Interviewer: What surface does this nanobody cover on its target, the P53 and DNA damage-regulated protein from Anaeramoeba flamelloides?

The target sequence, possibly one domain of the protein: MDPKVKNYLCNIEQLAEEVLTEKQQIIDFDKKRQSNHESLAKLTKKKKLLENNRKIWLCLGDFFMKVESKKAVELIKTDQKQFDSEIKNLNTSIKKKSQEIFKLQGKANLVAGFNLKPIDQNITRPLKLDK

The starting nanobody: EVQLVESGGGLVQPGGSLRLSCAASGGTIRNAGVGWFRQAPGKEREFVAAIRPSRGTIAYADSVKGRFTISADNSKNTAYLQMNSLKPEDTAVYYCAKQSDSRPPDWGQGTLVTVSS

Predicted structure:
């Protein structure tokens, strides 16, 4: 096998593993985002709690901390912004790596005469997220 | 959905002992903080004890140190609170709490502990 073709295939394999890992990370962040969305909806329905800014117990640090309810809403909203940002960054990274995989596949095909195995559909398929 | 079911509450004399259990379903306790809170009539819910089984870290409220012991059994997905040397001021509804993916904890329904002569 041509050494250039071996290098292209090795790089493709590494990028594909990274794409699959990043897709799993998006799934994990999205689960957290959905859980926070539900919690925020429940908190905003408790009007007396928010109007009086009563303290509630939150998951914070290793265990639990008592925080004012308006601060609790603010913390959850900040978490949601962070999850949105992480998912956006991962999607951008996956898009770039997917483009590089196609580019390397094209280079390998030109050298090897077009007898290479097709790219796994799971790598290139758009990620579907639960709503 | 995560569900927490407390058990083991009841009526006990001062100086007596009780063991509370918090069985979790729909989520594992291994990598989460799990704790006990209590609420006496007319008072706010207060922290009693917590454990993080994966790290082995434990915290107690000052009012229960030396009398209460928190533990967990990961295979049963259950946290325990052993309460010794009970006093009338320990009378409360005891709630189990579990850290969740969101900021508000998952809460159980509560179990009543009454310490009375």
């Amino acid at each position: 096998m041509d050494p250039k073709v071996k290098n292209y295939l090795c790089n493709i394999e590494q990028l594909a593993e990274e794409v699959l890992t990043e897709k799993q990370q998006i799934i994990d962040f999205d689960k957290k985002r959905q859980s926070n969305h539900e919690s925020l909806a429940k908190l905003t329905k408790k009007k007396k709690l928010l109007e009086n800014n009563r303290k509630i117990w939150l998951c914070l640090g290793d265990f639990f901390m008592k925080v004012e309810s308006k601060k609790a809403v603010e913390l959850i909203k900040t978490d949601q912004k962070q999850f949105d940002s992480e998912i956006k960054n991962l999607n951008t990274s996956i898009k770039k790596k997917s483009q590089e995989i196609f580019k390397l596949q094209g280079k390998a095909n030109l050298v090897a005469g077009f007898n290479l195995k097709p790219i796994d559909q799971n790598i290139t398929r758009p990620l579907k997220l639960d709503k | 959905e995560v569900q927490l079911v407390e058990s083991g509450g009841g009526l006990v004399q001062p100086g007596g002992s009780l063991r509370l259990s918090c069985a979790a379903s729909g989520g594992t306790i291994r990598n989460a903080g799990v704790g006990w809170f209590r609420q006496a009539p007319g008072k706010e819910r207060e922290f009693v004890a917590a454990i993080r089984p994966s790290r082995g870290t434990i915290a107690y409220a000052d009012s229960v140190k030396g009398r209460f012991t928190i533990s967990a059994d990961n295979s049963k997905n259950t946290a325990y609170l052993q309460m010794n040397s009970l006093k009338p001021e320990d009378t409360a509804v005891y709630y189990c709490a579990k850290q969740s993916d969101s900021r508000p904890p998952d809460w159980g329904q509560g179990t009543l502990v009454t310490v009375s002569s």

Designer: It covers two strands, their connecting loop and the neighboring helices. The binder's framework meets target W57 and F64 on the strands, CDR2 reaches target D62 in the loop, and CDR3 lies between strands and helices. Numbering is sequential along each chain, not by an antibody scheme. All structures and binding effects here are computed, not measured.

Interviewer: What does the substitution R103G do in CDR3?

Designer: It is expected to hurt. In the parent, the best design so far, R103 rests against target L58 and I76, forms a salt bridge with D79 and hydrogen-bonds to C59, backbone to backbone. The mutant has no reliable pose, plausibly because glycine removes the side chain and loosens the loop.

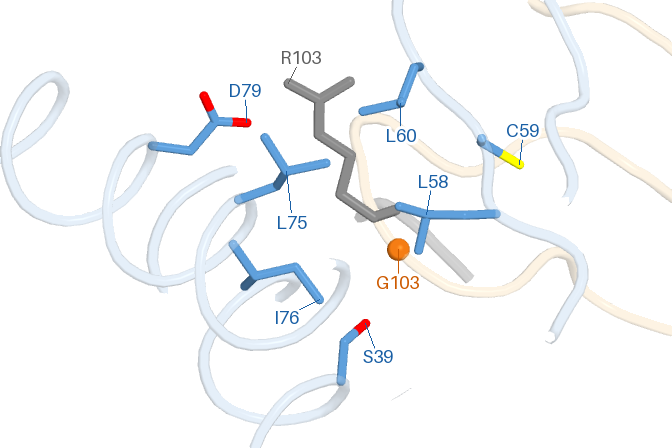
R103G, with the old side chain in gray, the new residue in orange, and target residues including C59, I76 and D79 in blue. These views use one predicted model apiece and draw its polar contacts as dashes; the description keeps to bonds found in a majority of the models.

Interviewer: And A59S, in CDR2?

Designer: That is predicted to be tolerated, with no real change. The alanine has no stable target contact, and serine only grazes target F63. Binder R52 gains packing against target D62, but the parent stays.

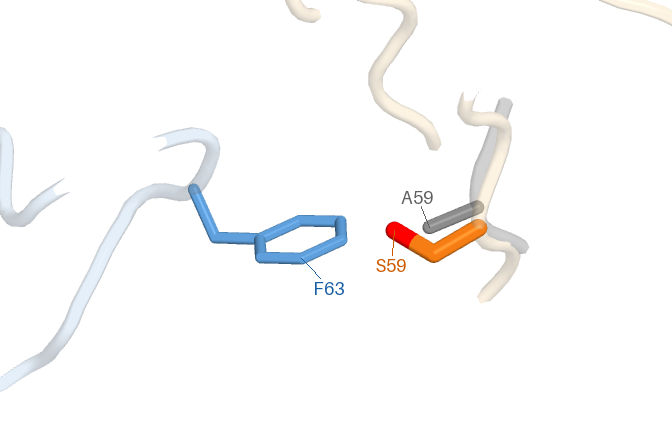
A59S beside target F63.

Interviewer: What about R52Y in the same loop?

Designer: This mutant is far less likely to bind, by the model. R52 only brushes target G61 and D62, so its contacts hardly explain that, and the mutant cannot be placed confidently. A rigid, neutral ring may suit this acidic loop poorly.

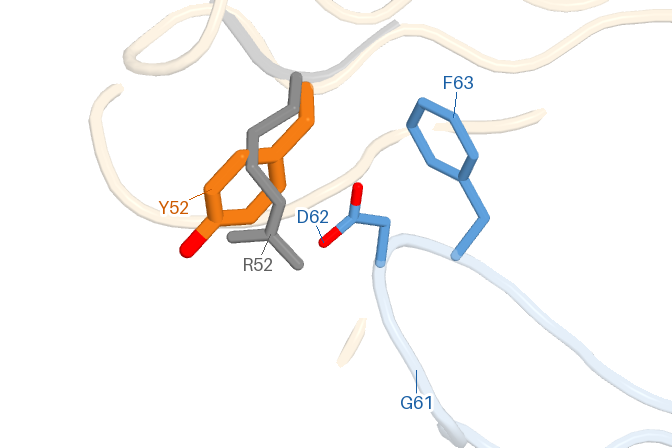
R52Y laid onto the parent's pose, near target G61, D62 and F63.

Interviewer: How do R55L, I58V and R103V fare together?

Designer: They are predicted to be severely damaging. Binder I58 has no lasting contact, but R55 and R103 form salt bridges with target D62 and D79, which hydrophobic replacements cannot make. No dependable pose emerges, and the blame cannot be divided.

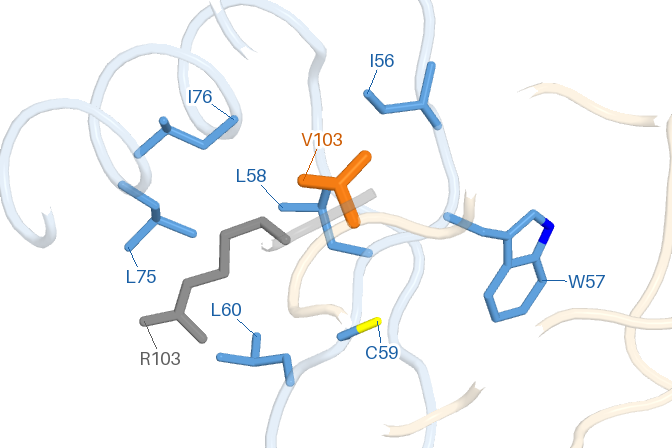
R103V laid onto the parent's pose, near target L58, C59 and I76.

Interviewer: What happens with D101S, S102K and P104M in CDR3?

Designer: They are expected to help, and this mutant becomes the parent. Position 101 stays against target K32. Lysine at 102 trades the serine's contacts with target N36 and S39 for a hydrogen bond to S35. Methionine at 104 keeps target S39 but gives up L58 and I76, while binder R103 adds packing on target D79. These mixed changes single out no cause.

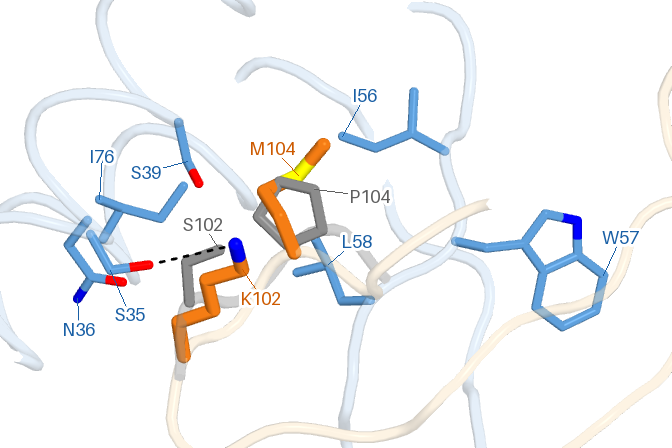
P104M and S102K with target S35, N36, S39 and L58.

Interviewer: And R52L with P105R?

Designer: The model makes this pair less likely to bind. In the new parent, R52 hydrogen-bonds to the backbone of target D62 and leans on F63, while P105 nestles among target W57, L58, C59 and F64. The mutant docks differently, its new residues just skimming target L110 and N115 to K117. A charge may be unwelcome in the proline's hydrophobic site, though either substitution could be responsible.

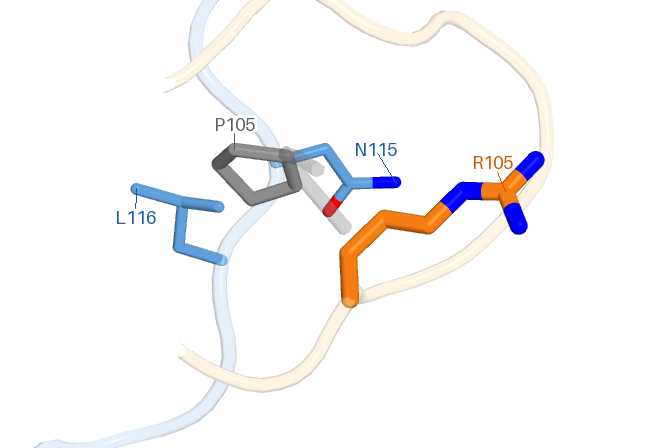
P105R near target N115 and L116, with the parent laid onto the mutant's pose.

Interviewer: What of A59F, A97V and R103I?

Designer: They are expected to hurt badly. Binder A59 and A97 sit against target F63 and F64, where larger side chains may crowd, and isoleucine cannot replace the salt bridge from R103 to target D79. Without a trustworthy pose, these remain inferences.

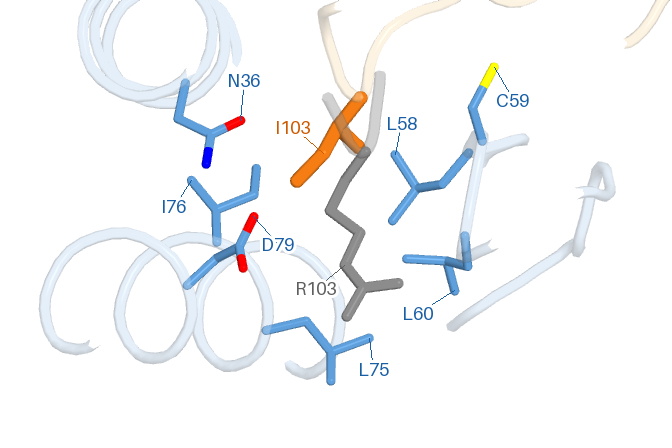
R103I with target C59, I76 and D79.

Interviewer: And G35M, Q99I and R103H?

Designer: This mutant is much less likely to bind, by the model, and has no settled pose. Binder G35 in CDR1 lies just within reach of target F64, perhaps with little room for methionine. Isoleucine lacks the amide with which Q99 can hydrogen-bond to the backbone of target D62 and F63. Histidine, shorter than arginine and mostly neutral, is probably a poor partner for target D79.

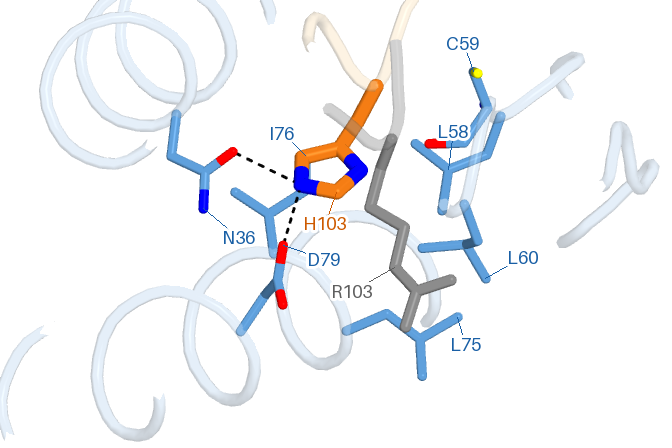
R103H with target L58, I76 and D79.

Interviewer: What does S100F do alone?

Designer: It is predicted to be highly damaging. The serine grazes target C59, and phenylalanine finds no stable contact. Binder Q99 loses its hydrogen bond to the backbone of target F63, although A50 gains target F64 and R52 gains a salt bridge with target D62. The bulky ring may distort CDR3.

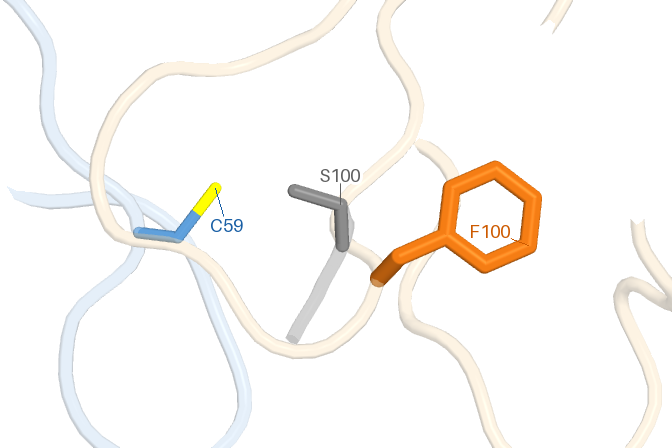
S100F beside target C59.

Interviewer: How about I51R with P105K?

Designer: Binding becomes far less likely, by the model. Binder I51 only brushes target F63, whereas P105 fits against the target's strands at W57 and F64. The mutant cannot be placed reliably. Again a charge replaces that proline, but again it has a companion substitution.

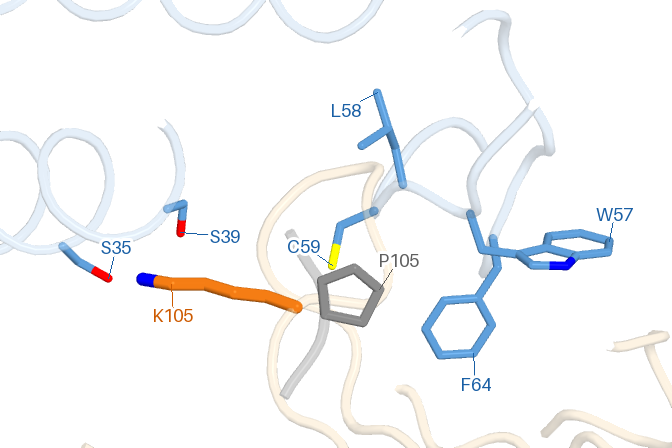
P105K laid onto the parent's pose, near target W57, C59 and F64.

Interviewer: And S101D with M104L?

Designer: The pair is predicted to be advantageous, and is carried forward. The restored aspartate still lies against target K32, whose charge it complements. Where methionine meets only target S39, leucine also reaches K42 and L43, suggesting a snugger fit to the helix, though its effect is not isolated. Meanwhile binder R103 loses its packing on target D79, and binder K102 comes close to the like-charged target K42.

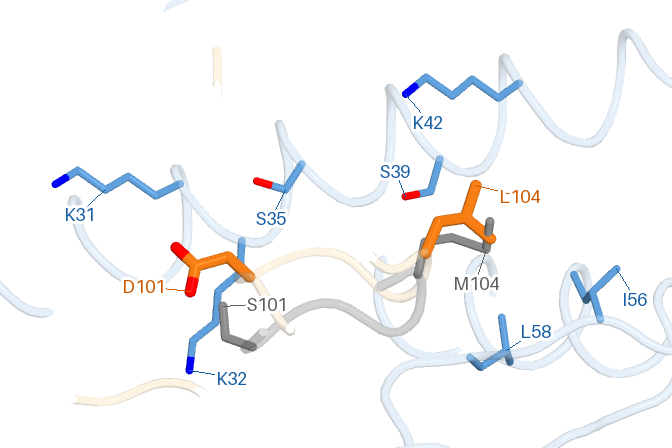
M104L and S101D with target K31, K32, S39 and K42.

Interviewer: What do A50E and K98F do?

Designer: They are predicted to be tolerated, about level with the parent, which stays. Binder position 50 shifts from target F63 to F64, and 98 still hardly reaches target C59 and F64. CDR2 trades packing on target F63 and a hydrogen bond to the D62 backbone for packing and a salt bridge at D62, changes that may cancel.

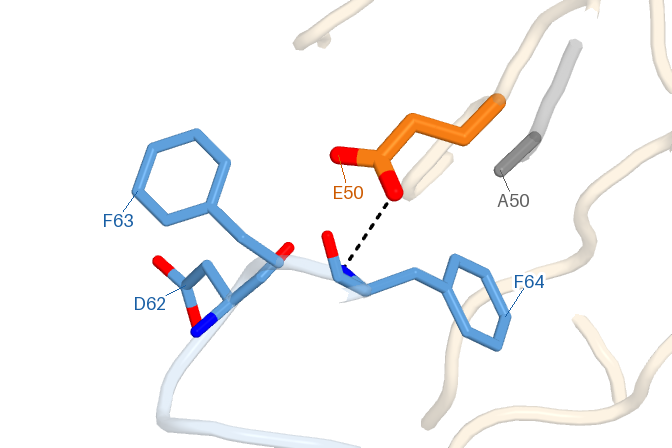
A50E with target D62, F63 and F64.

Interviewer: And R30A with L104Y?

Designer: They are expected to hurt greatly. Binder position 30 has no consistent contact either way. Tyrosine at 104 keeps target S39 and L43 but loses K42, and binder R52 comes off target F63. The ring may be too bulky, though an indirect effect of R30A is possible.

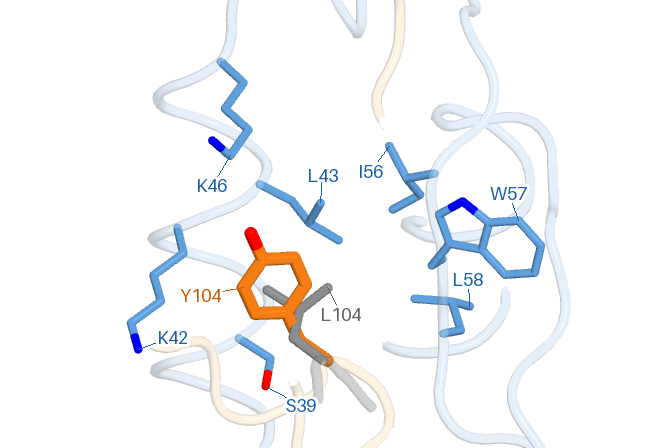
L104Y with target S39, K42 and L43.

Interviewer: What about A59I with L104T?

Designer: The prediction is that they are very damaging. Isoleucine keeps the alanine's contact with target F63. Threonine hydrogen-bonds to target S39 but gives up leucine's packing along the helix, which may be the cost. New salt bridges from binder R52 and R55 to target D62 do not rescue the mutant.

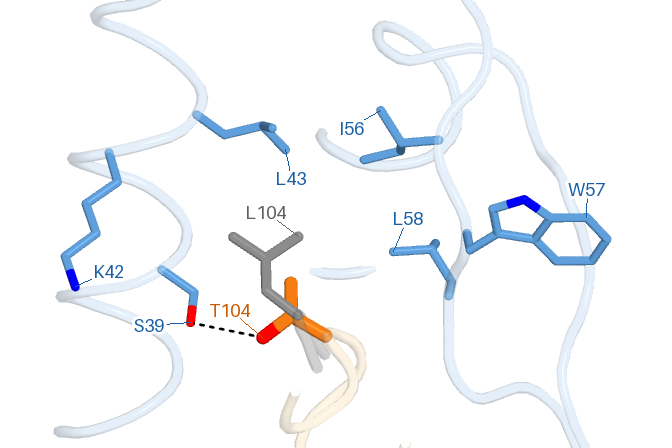
L104T with target S39, K42 and L43.

Interviewer: And K102G alone?

Designer: This mutant is more likely to bind, by the model, and becomes the parent. The lysine rests on target S35 with its positive charge near target K42. Glycine hydrogen-bonds to S35 through its backbone. It probably relieves repulsion, and may let the loop settle closer to the helix.

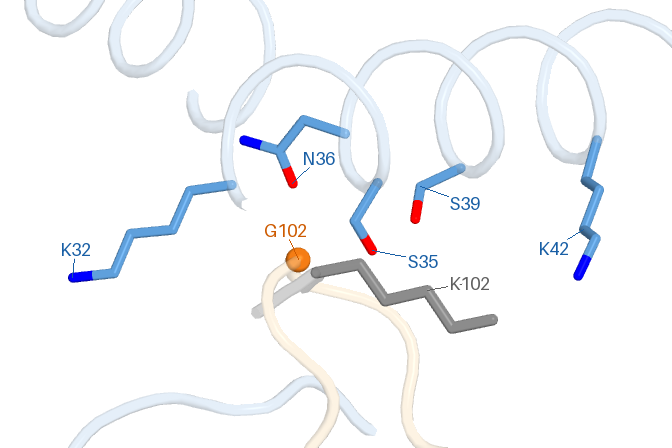
K102G with target S35, S39 and K42.

Interviewer: How do G33D and Q99T fare?

Designer: They are expected to hurt. Binder G33 skims target F63 and F64, and aspartate presses on D62 and F64. Threonine at 99 keeps target C59 and F64 but loses both packing and the backbone hydrogen bond at F63, perhaps for lack of reach. Binder A50 and R52 also leave target F63, and R52 swaps its hydrogen bond at target D62 for a salt bridge.

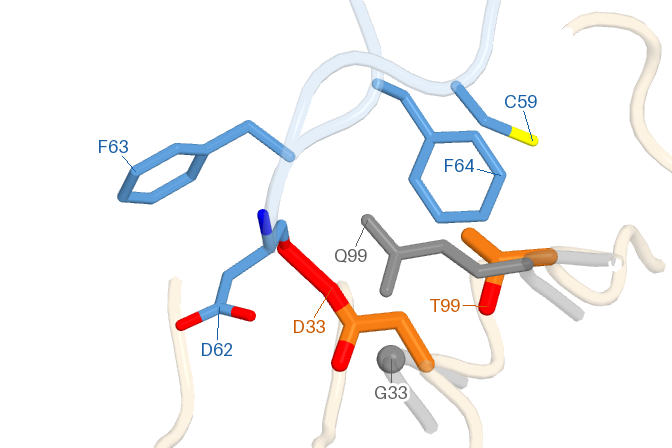
Q99T and G33D with target C59, D62, F63 and F64.

Interviewer: And G102E with P105S?

Designer: They are predicted to be strongly damaging, with no convincing pose. Glutamate adds bulk where glycine approaches target S35, and serine lacks the rigid, nonpolar ring that proline sets against target W57 and F64. Either could matter.

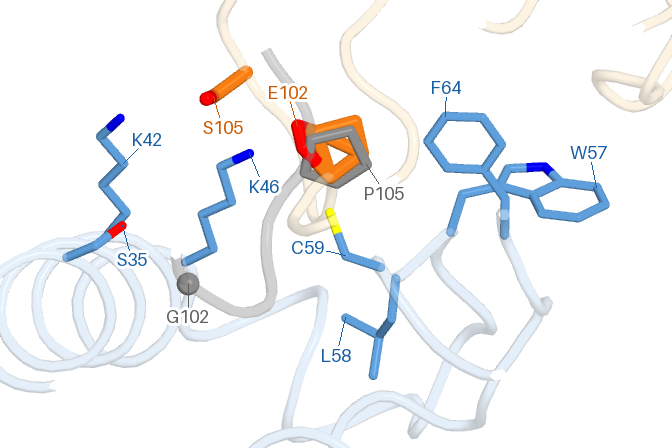
P105S and G102E laid onto the parent's pose, near target S35, W57 and F64.

Interviewer: What about R52K, Q99P and L104I?

Designer: By the model, that mutant is less likely to bind. Lysine forms a salt bridge with target D62 in place of arginine's bond to its backbone, proline keeps only target F64, and isoleucine trades target K42 and L43 for I76. Binder positions 50, 52, 59 and 99 all lose target F63, which may outweigh the added salt bridges, including one from binder R55.

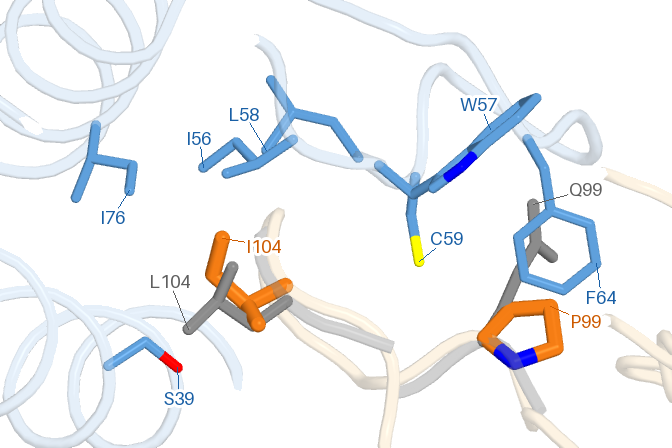
L104I and Q99P with target S39, C59, F64 and I76.

Interviewer: Which design is best overall?

Designer: The parent that carries G102: EVQLVESGGGLVQPGGSLRLSCAASGGTIRNAGVGWFRQAPGKEREFVAAIRPSRGTIAYADSVKGRFTISADNSKNTAYLQMNSLKPEDTAVYYCAKQSDGRLPDWGQGTLVTVSS

Its net substitutions are S102G and P104L, since position 101 returns to aspartate. By the model it is far more likely to bind than the start, and its interface is predicted with confidence.

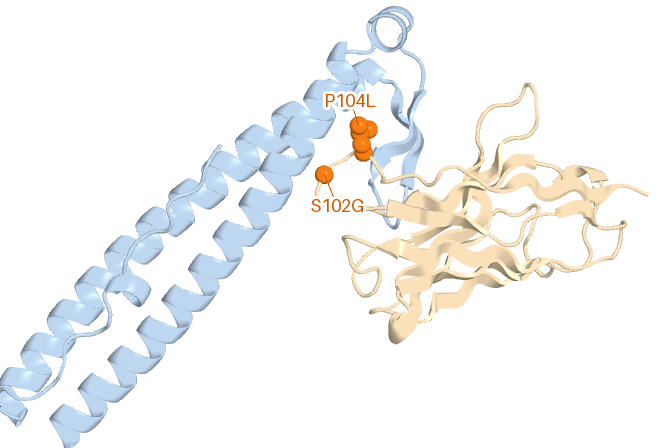
The whole final complex, with the target pale blue, the binder pale orange and side chains that differ from the start as orange spheres.

Interviewer: So what does this target want from a binder?

Designer: The predictions favor hydrophobic cover for target W57 and F64, supplied by binder F37, F47, A97, P105 and W107. Beside it, binder E44 pairs with target K66, and the R45 backbone bonds to target W57. They favor arginine at 103, bonding to the backbone of target C59 and pairing with D79. Along the target helix from K31 to L43, they favor aspartate at 101, glycine at 102 and leucine at 104, though only the glycine's benefit is isolated. At the target loop, they favor binder R52 and Q99, long polar side chains that bond to its backbone and lie against F63.

They disfavor replacing R103, an aromatic ring at 52 or 100, and lysine at 102 near target K42. On evidence from combined substitutions only, they also disfavor polar or charged replacements for P105, shorter residues at 99, and tyrosine, threonine or isoleucine at 104. Extra salt bridges to target D62 come with no predicted gain, so keeping the packing and backbone hydrogen bonds appears to matter more.